Q: The target is a ubiquinone-binding protein from Gammaproteobacteria: MAVIERSALVLHSARQMFDLVNDVIHYPSFLPWCDGVEIHSQSEEEVVASLNINKGGVKQRFTTCNQLIEGHRIEMRLVDGPFSSLSGAWGFKALNETACKVSLDLHFEVSGSLTNIAVGKVFQQVANAMVDAFVKRAGEVYGA

The starting minibinder is: EEEEEEKKFKEAKEFLDEFIEYVEKIIPDPKEREAVTTIAYLAWLFMGDDYEFFMEILEEIKEEINQ

A: All structures and binding outcomes here are computed predictions, not measurements.

Q: Could changing the binder by L45I and F53Y weaken its interaction with the target?

A: Unlikely; the pair is predicted to strengthen it, and this variant becomes the incumbent, the design to build on and beat. In binder helix 2, Leu45 rests against target Trp33, Ile53 and Lys55, while Ile45 keeps just the hydrophobic Trp33 and Ile53. In helix 3, Phe53 lies against target Gln125, whereas Tyr53 only grazes Lys121. Binder Leu16 and Phe46 also gain contact with target Val58 and Gln125, respectively, and the binder's Gly48 backbone hydrogen-bonds to target Lys55. The binder may settle more snugly overall, but neither change can take the credit alone.

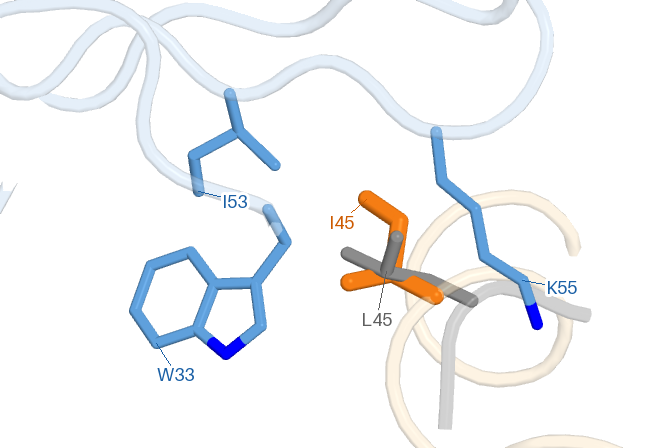
L45I, with the old side chain in gray, the new one in orange, and target Trp33, Ile53 and Lys55 in blue. Each close-up shows one of several predicted models, with close polar atoms joined by dashes; the text goes by what most predictions agree on, which may be fewer bonds.

Q: How would you tag K31D with E60F: better, worse or tie?

A: A predicted tie, so the incumbent stays. In binder helix 3, Phe60 gives up glutamate's salt bridge to target Lys121, keeps Ala118 and adds Ile117. New hydrophobic contact may offset the lost charge pairing. Binder Lys31 only brushes target Pro82, so Asp31 has little to lose.

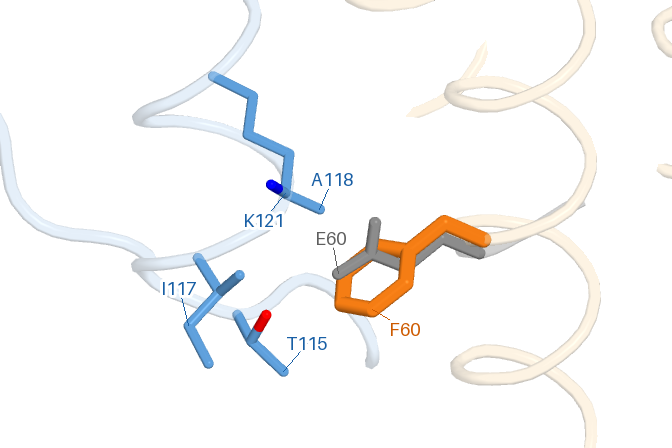
E60F beside target Ile117, Ala118 and Lys121.

Q: Do E32T, E34Q and F46W make the binder stickier?

A: No, it is modelled as less sticky, and the changes are dropped. In helix 2, Thr32 loses glutamate's hydrogen bonds to target Ser113, while binder Gln34 still touches target Pro82. Binder Trp46 retains phenylalanine's contacts with target Trp33, Val126, Ala129 and Met130, but loses Gln125. The missing polar bonds or the bulkier ring could be responsible.

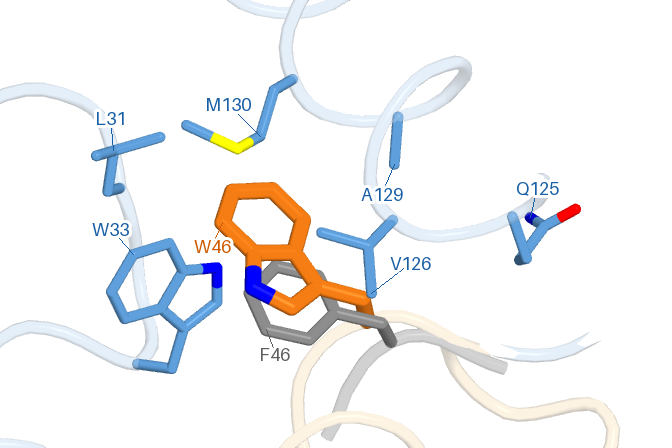
F46W among target Trp33, Gln125, Val126, Ala129 and Met130.

Q: Should I expect A35E, I39V and E64A to leave binding intact, or alter it?

A: Expect it intact, with the incumbent unchanged. The shorter binder Val39 loses target Phe123 but keeps Phe83, Val119 and Val122. Binder Glu35 trades contact with target Pro82 for a hydrogen bond to Ser111, while binder Ala64 forfeits hydrogen bonds to target Thr115. Gains and losses may cancel.

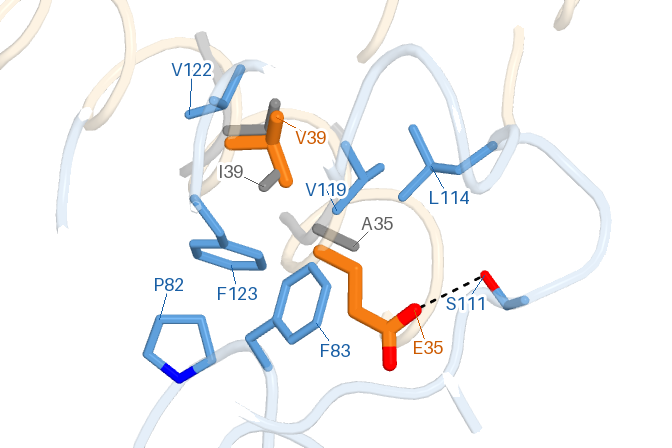
I39V and A35E with target Phe83, Ser111, Val119, Val122 and Phe123.

Q: Say we put F9W, E32D and I39E into the binder. Gain, loss or no real difference?

A: A large predicted loss, so none carries forward. Binder Glu39 stays against target Phe83 and Val119 but loses Val122 and Phe123. Burying a carboxylate among hydrophobic groups is costly, making this the likeliest cause. However, binder Asp32 also loses the bonds to target Ser113. In helix 1, either ring at position 9 merely skims target Gly56.

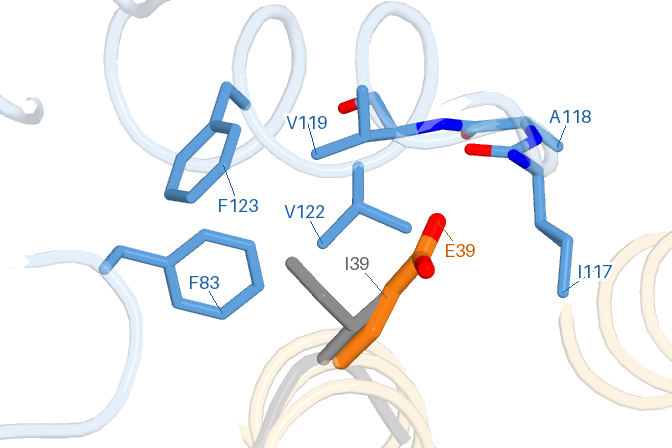
I39E facing target Phe83, Val119, Val122 and Phe123.

Q: E34R, I39V and W44F: keep or toss, binding-wise?

A: Either, as predicted binding is about the same; the incumbent stands. Binder Arg34 keeps touching target Pro82 despite the charge reversal, and binder Val39 again loses target Phe123. Binder Phe44 lacks tryptophan's hydrogen bond to the target Lys55 backbone but still covers Lys55 and Val58, suggesting that the smaller ring suffices.

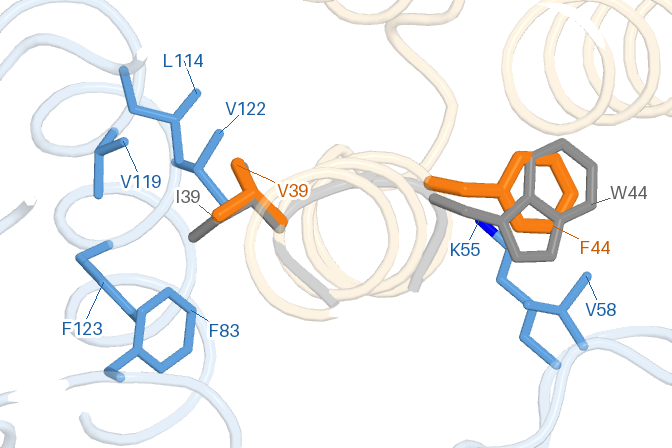
I39V and W44F with target Lys55, Val58, Phe83, Val119 and Phe123.

Q: Could V36W, I45F and I57Q weaken the interaction?

A: Yes, they are predicted to weaken it and are set aside. Binder Trp36 touches target Leu114, as valine does. Binder Phe45 leaves target Trp33, keeps Ile53 and spreads over Asn54, Lys55, Val58 and Gln60. In helix 3, Ile57 leans on target Lys121, which the polar Gln57 hardly reaches. The larger rings may disturb the fit nearby, but this step isolates no cause.

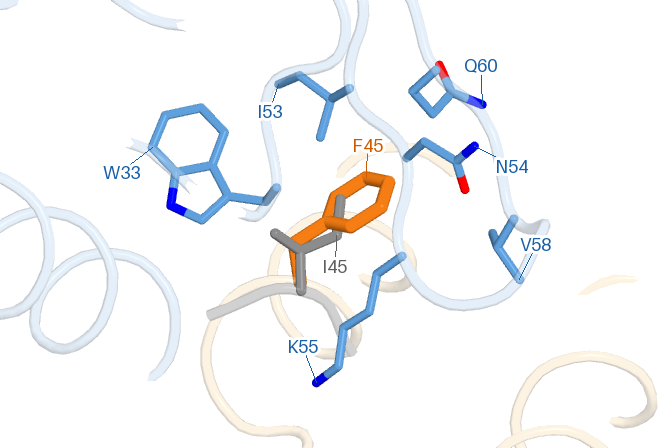
I45F near target Trp33, Ile53, Lys55, Val58 and Gln60.

Q: Which tag fits E32Y, W44I and F46R: better, worse or tie?

A: Worse, by a wide predicted margin, so the incumbent remains. The variant cannot be placed reliably on the target, leaving its contacts unknown. In the incumbent, Glu32 bonds to target Ser113, Trp44 covers target Lys55 and Val58, and Phe46 nestles among target Trp33, Val126, Ala129 and Met130. A charged arginine plausibly suits that last, hydrophobic site poorly, though the other changes may contribute.

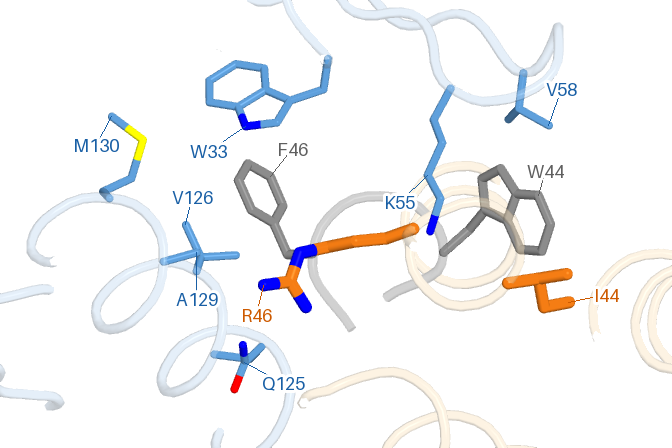
F46R and W44I, overlaid on the incumbent's pose, with target Trp33, Lys55, Val58 and Val126.

Q: Would L42E, I45R and E64D make the binder stickier?

A: No, far less sticky in the prediction, and they are discarded. Again there is no trustworthy bound arrangement. The incumbent's Leu42 meets target Phe62 and Phe123, and its Ile45 meets target Trp33 and Ile53. Charges here would probably shed water without finding polar partners. Whether the shorter binder Asp64 could still bond to target Thr115 is unknown.

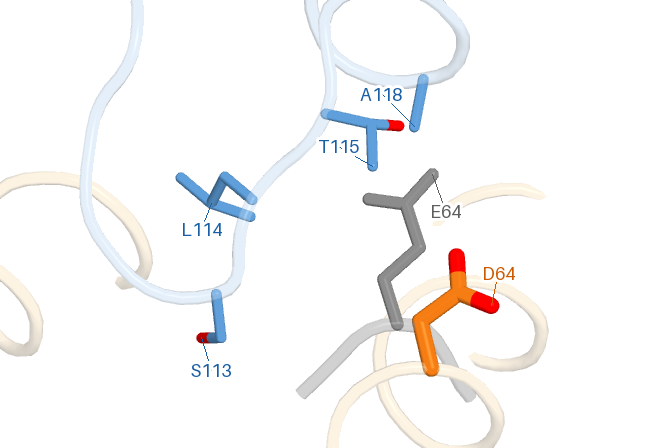
E64D, overlaid on the incumbent's pose, near target Ser113, Leu114 and Thr115.

Q: Should I expect I39V, Y41Q and E64A to preserve binding, or shift it?

A: They are expected to preserve it, and the incumbent stays. Binder Gln41 keeps tyrosine's contacts with target Val58 and Gln60 and adds a hydrogen bond to the latter. Binder Val39 exchanges target Phe123 for Leu114, remaining in hydrophobic company. Binder Ala64 again loses the bonds to target Thr115, hinting that they are dispensable.

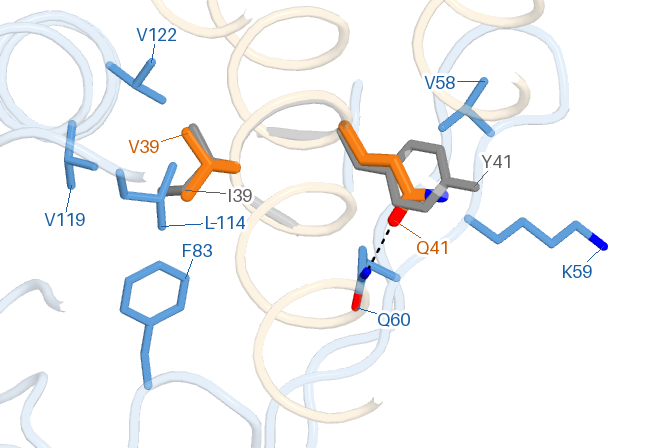
I39V and Y41Q with target Val58, Gln60, Phe83, Leu114 and Val119.

Q: Say we introduce E32D and Y41F. Gain, loss or no real difference?

A: No real difference is predicted, so neither is adopted. Binder Phe41 keeps target Val58 but loses Gln60. Binder Asp32 this time preserves the hydrogen bonds to target Ser113 and also touches Gly112. Aspartate thus seems acceptable here, which adds to the suspicion of I39E in the earlier step containing E32D.

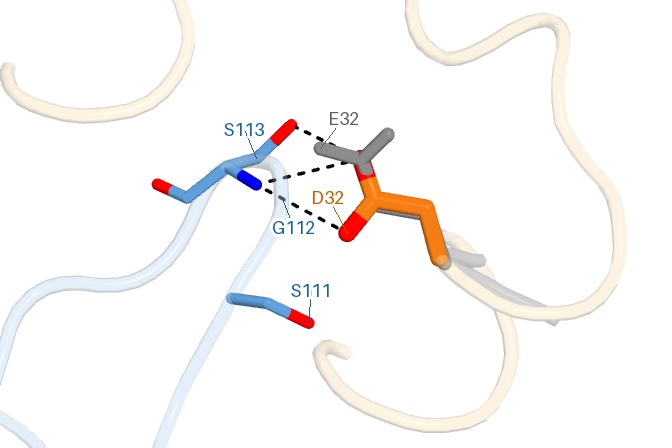
E32D beside target Ser111, Gly112 and Ser113.

Q: K31A and G48E: keep or toss?

A: Either; computed binding is essentially unaffected, and the incumbent holds. Binder Ala31 loses only a glancing touch on target Pro82. Position 48, in the binder loop after helix 2, bonds to target Lys55 through its backbone, which glutamate does just as glycine does.

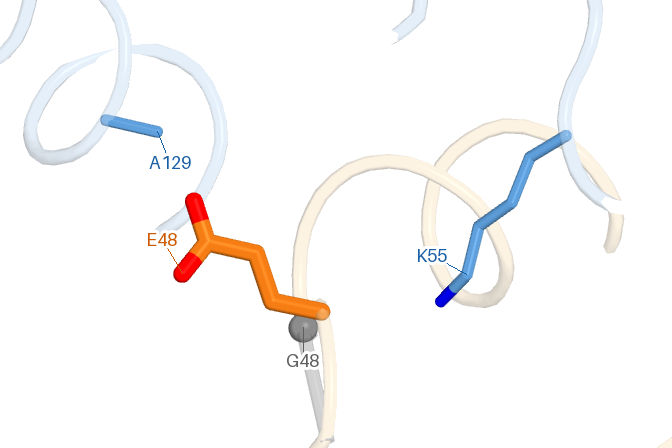
G48E with target Lys55 and Ala129.

Q: Could T37I, M47I and E64A weaken the interaction?

A: Unlikely; it is predicted to stay similar, leaving the incumbent in place. Binder position 37 has no stable target contact with either side chain. In the loop, Ile47 keeps methionine's contact with target Gln125 but loses Val122. Binder Ala64 touches target Asn116 instead of bonding to Thr115, perhaps at little cost because water can satisfy such polar groups.

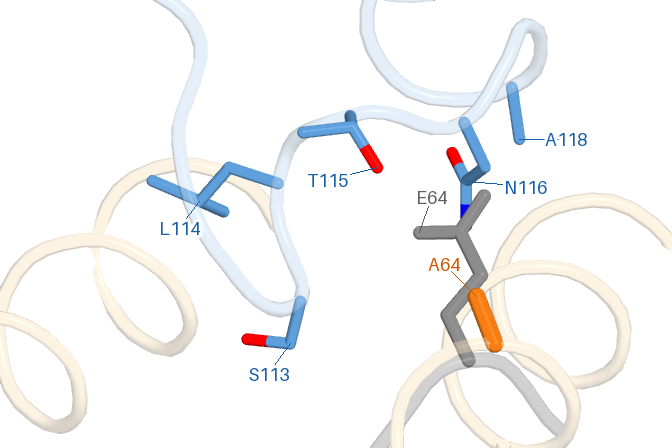
E64A near target Ser113, Thr115 and Asn116.

Q: Tag K13I with I45Y: better, worse or tie?

A: A tie in the prediction, so the incumbent continues. In helix 1, Ile13 loses lysine's contact with target Val58. Binder Tyr45 leaves target Trp33 but lies along Ile53, Lys55, Val58 and Gln60, hydrogen-bonding to the backbone of Val58 and Gln60. An aromatic ring can apparently fit here, possibly helped by the hydroxyl that phenylalanine lacks.

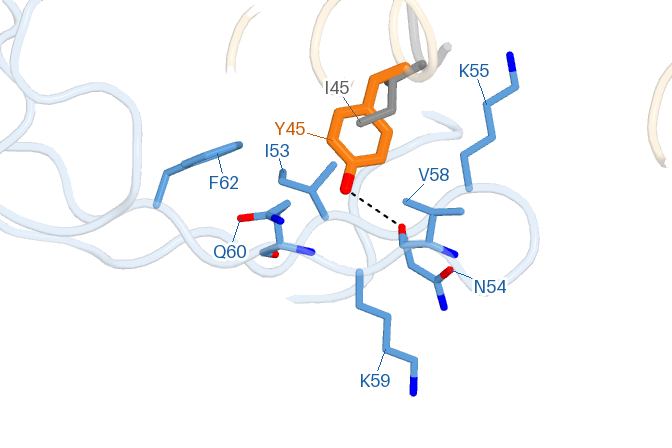
I45Y alongside target Ile53, Lys55, Val58 and Gln60.

Q: Do K31G and E64F make the binder stickier?

A: No, it is modelled as about equally sticky, and neither is kept. Binder Phe64 replaces the hydrogen bonds to target Thr115 with contact along the loop from Ser113 to Asn116, seemingly an even trade. Binder Gly31 gives up only the faint touch on target Pro82.

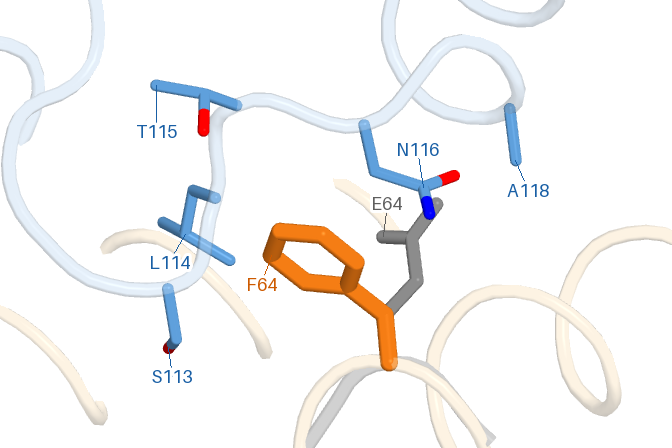
E64F with target Ser113, Leu114, Thr115 and Asn116.

Q: Should I expect E32V, A35E and W44L to leave binding intact, or alter it?

A: Expect it intact; the incumbent stays. Binder Val32 loses the bonds to target Ser113, and binder Leu44 keeps target Val58 but releases Lys55. Meanwhile binder Glu35 hydrogen-bonds to target Ser84 and Ser111, as alanine's side chain cannot, which may compensate.

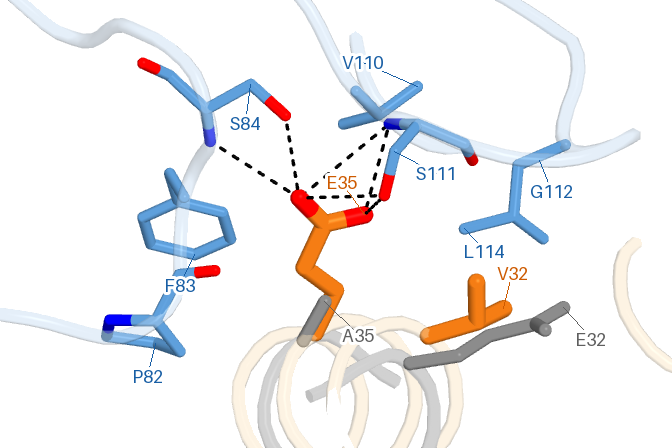
A35E and E32V near target Pro82, Phe83, Ser84, Ser111 and Gly112.

Q: Say we combine A35E, W44F and I61M. Gain, loss or no real difference?

A: A predicted gain, making this the incumbent. Binder Glu35 keeps target Phe83, leaves Pro82 and bonds to Ser111. Binder Phe44 covers target Lys55 and Val58 without tryptophan's hydrogen bonds, and neighboring Ile45 now reaches those residues too. In helix 3, Ile61 touches target Ala118, whereas the flexible Met61 reaches target Leu114. A35E and W44F each appear in earlier ties, so methionine or the combination may matter, but no step separates these possibilities.

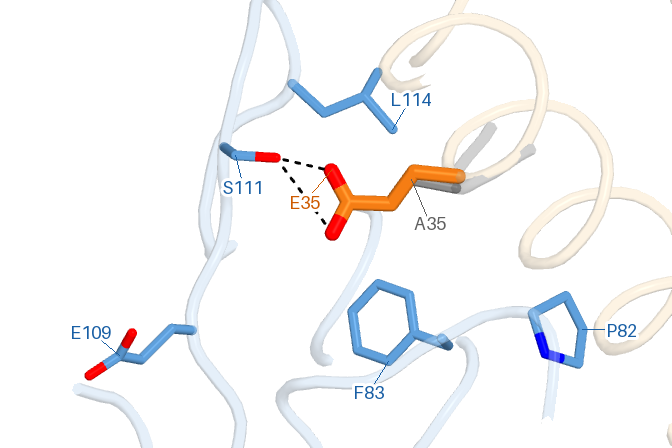
A35E beside target Pro82, Phe83 and Ser111.

Q: Which design comes out best overall?

A: This incumbent, carrying A35E, W44F, L45I, F53Y and I61M. It is predicted to bind far better than the start, with a confidently modelled interface.

Its sequence is: EEEEEEKKFKEAKEFLDEFIEYVEKIIPDPKEREEVTTIAYLAFIFMGDDYEYFMEILEEMKEEINQ

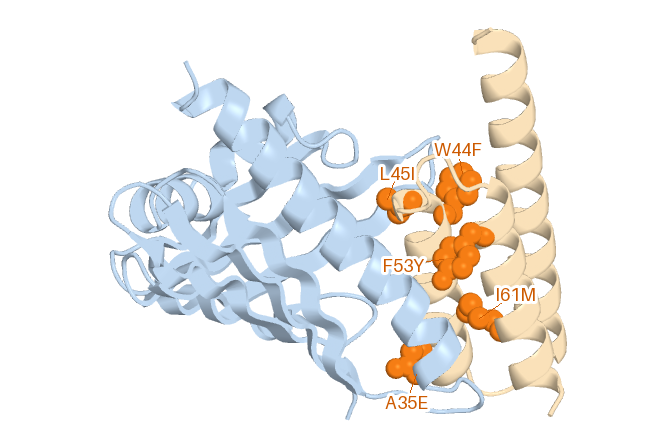
The whole final complex, with the target pale blue, the binder pale orange and side chains that differ from the start as orange spheres.

Q: What does this target want from a binder?

A: The predictions favor a hydrophobic face on binder helix 2, though grouped changes make each preference an inference. That face has isoleucine or valine at 39 against target Phe83, Val119 and Val122, and leucine at 42 against target Phe62. It continues with phenylalanine at 44 over target Lys55 and Val58, isoleucine at 45 by target Trp33 and Ile53, and phenylalanine at 46 by target Trp33, Val126 and Ala129. Tryptophan or leucine at 44 and tyrosine at 45 appear tolerated.

Around that core, the favored design offers Glu32 and Glu35 as hydrogen-bond partners for target Ser113 and Ser111. Its helix 3 sets Tyr53 against target Lys121 and Gln125, and Met61 against target Leu114. Binder positions 31, 41, 60 and 64 seem more forgiving, even when a hydrogen bond or salt bridge disappears.

Above all, the predictions argue against charge at binder positions 39, 42, 45 and 46, since every large loss includes such a change. Extra bulk, such as tryptophan at 36 or 46, also deserves caution, because a bigger side chain need not fit better.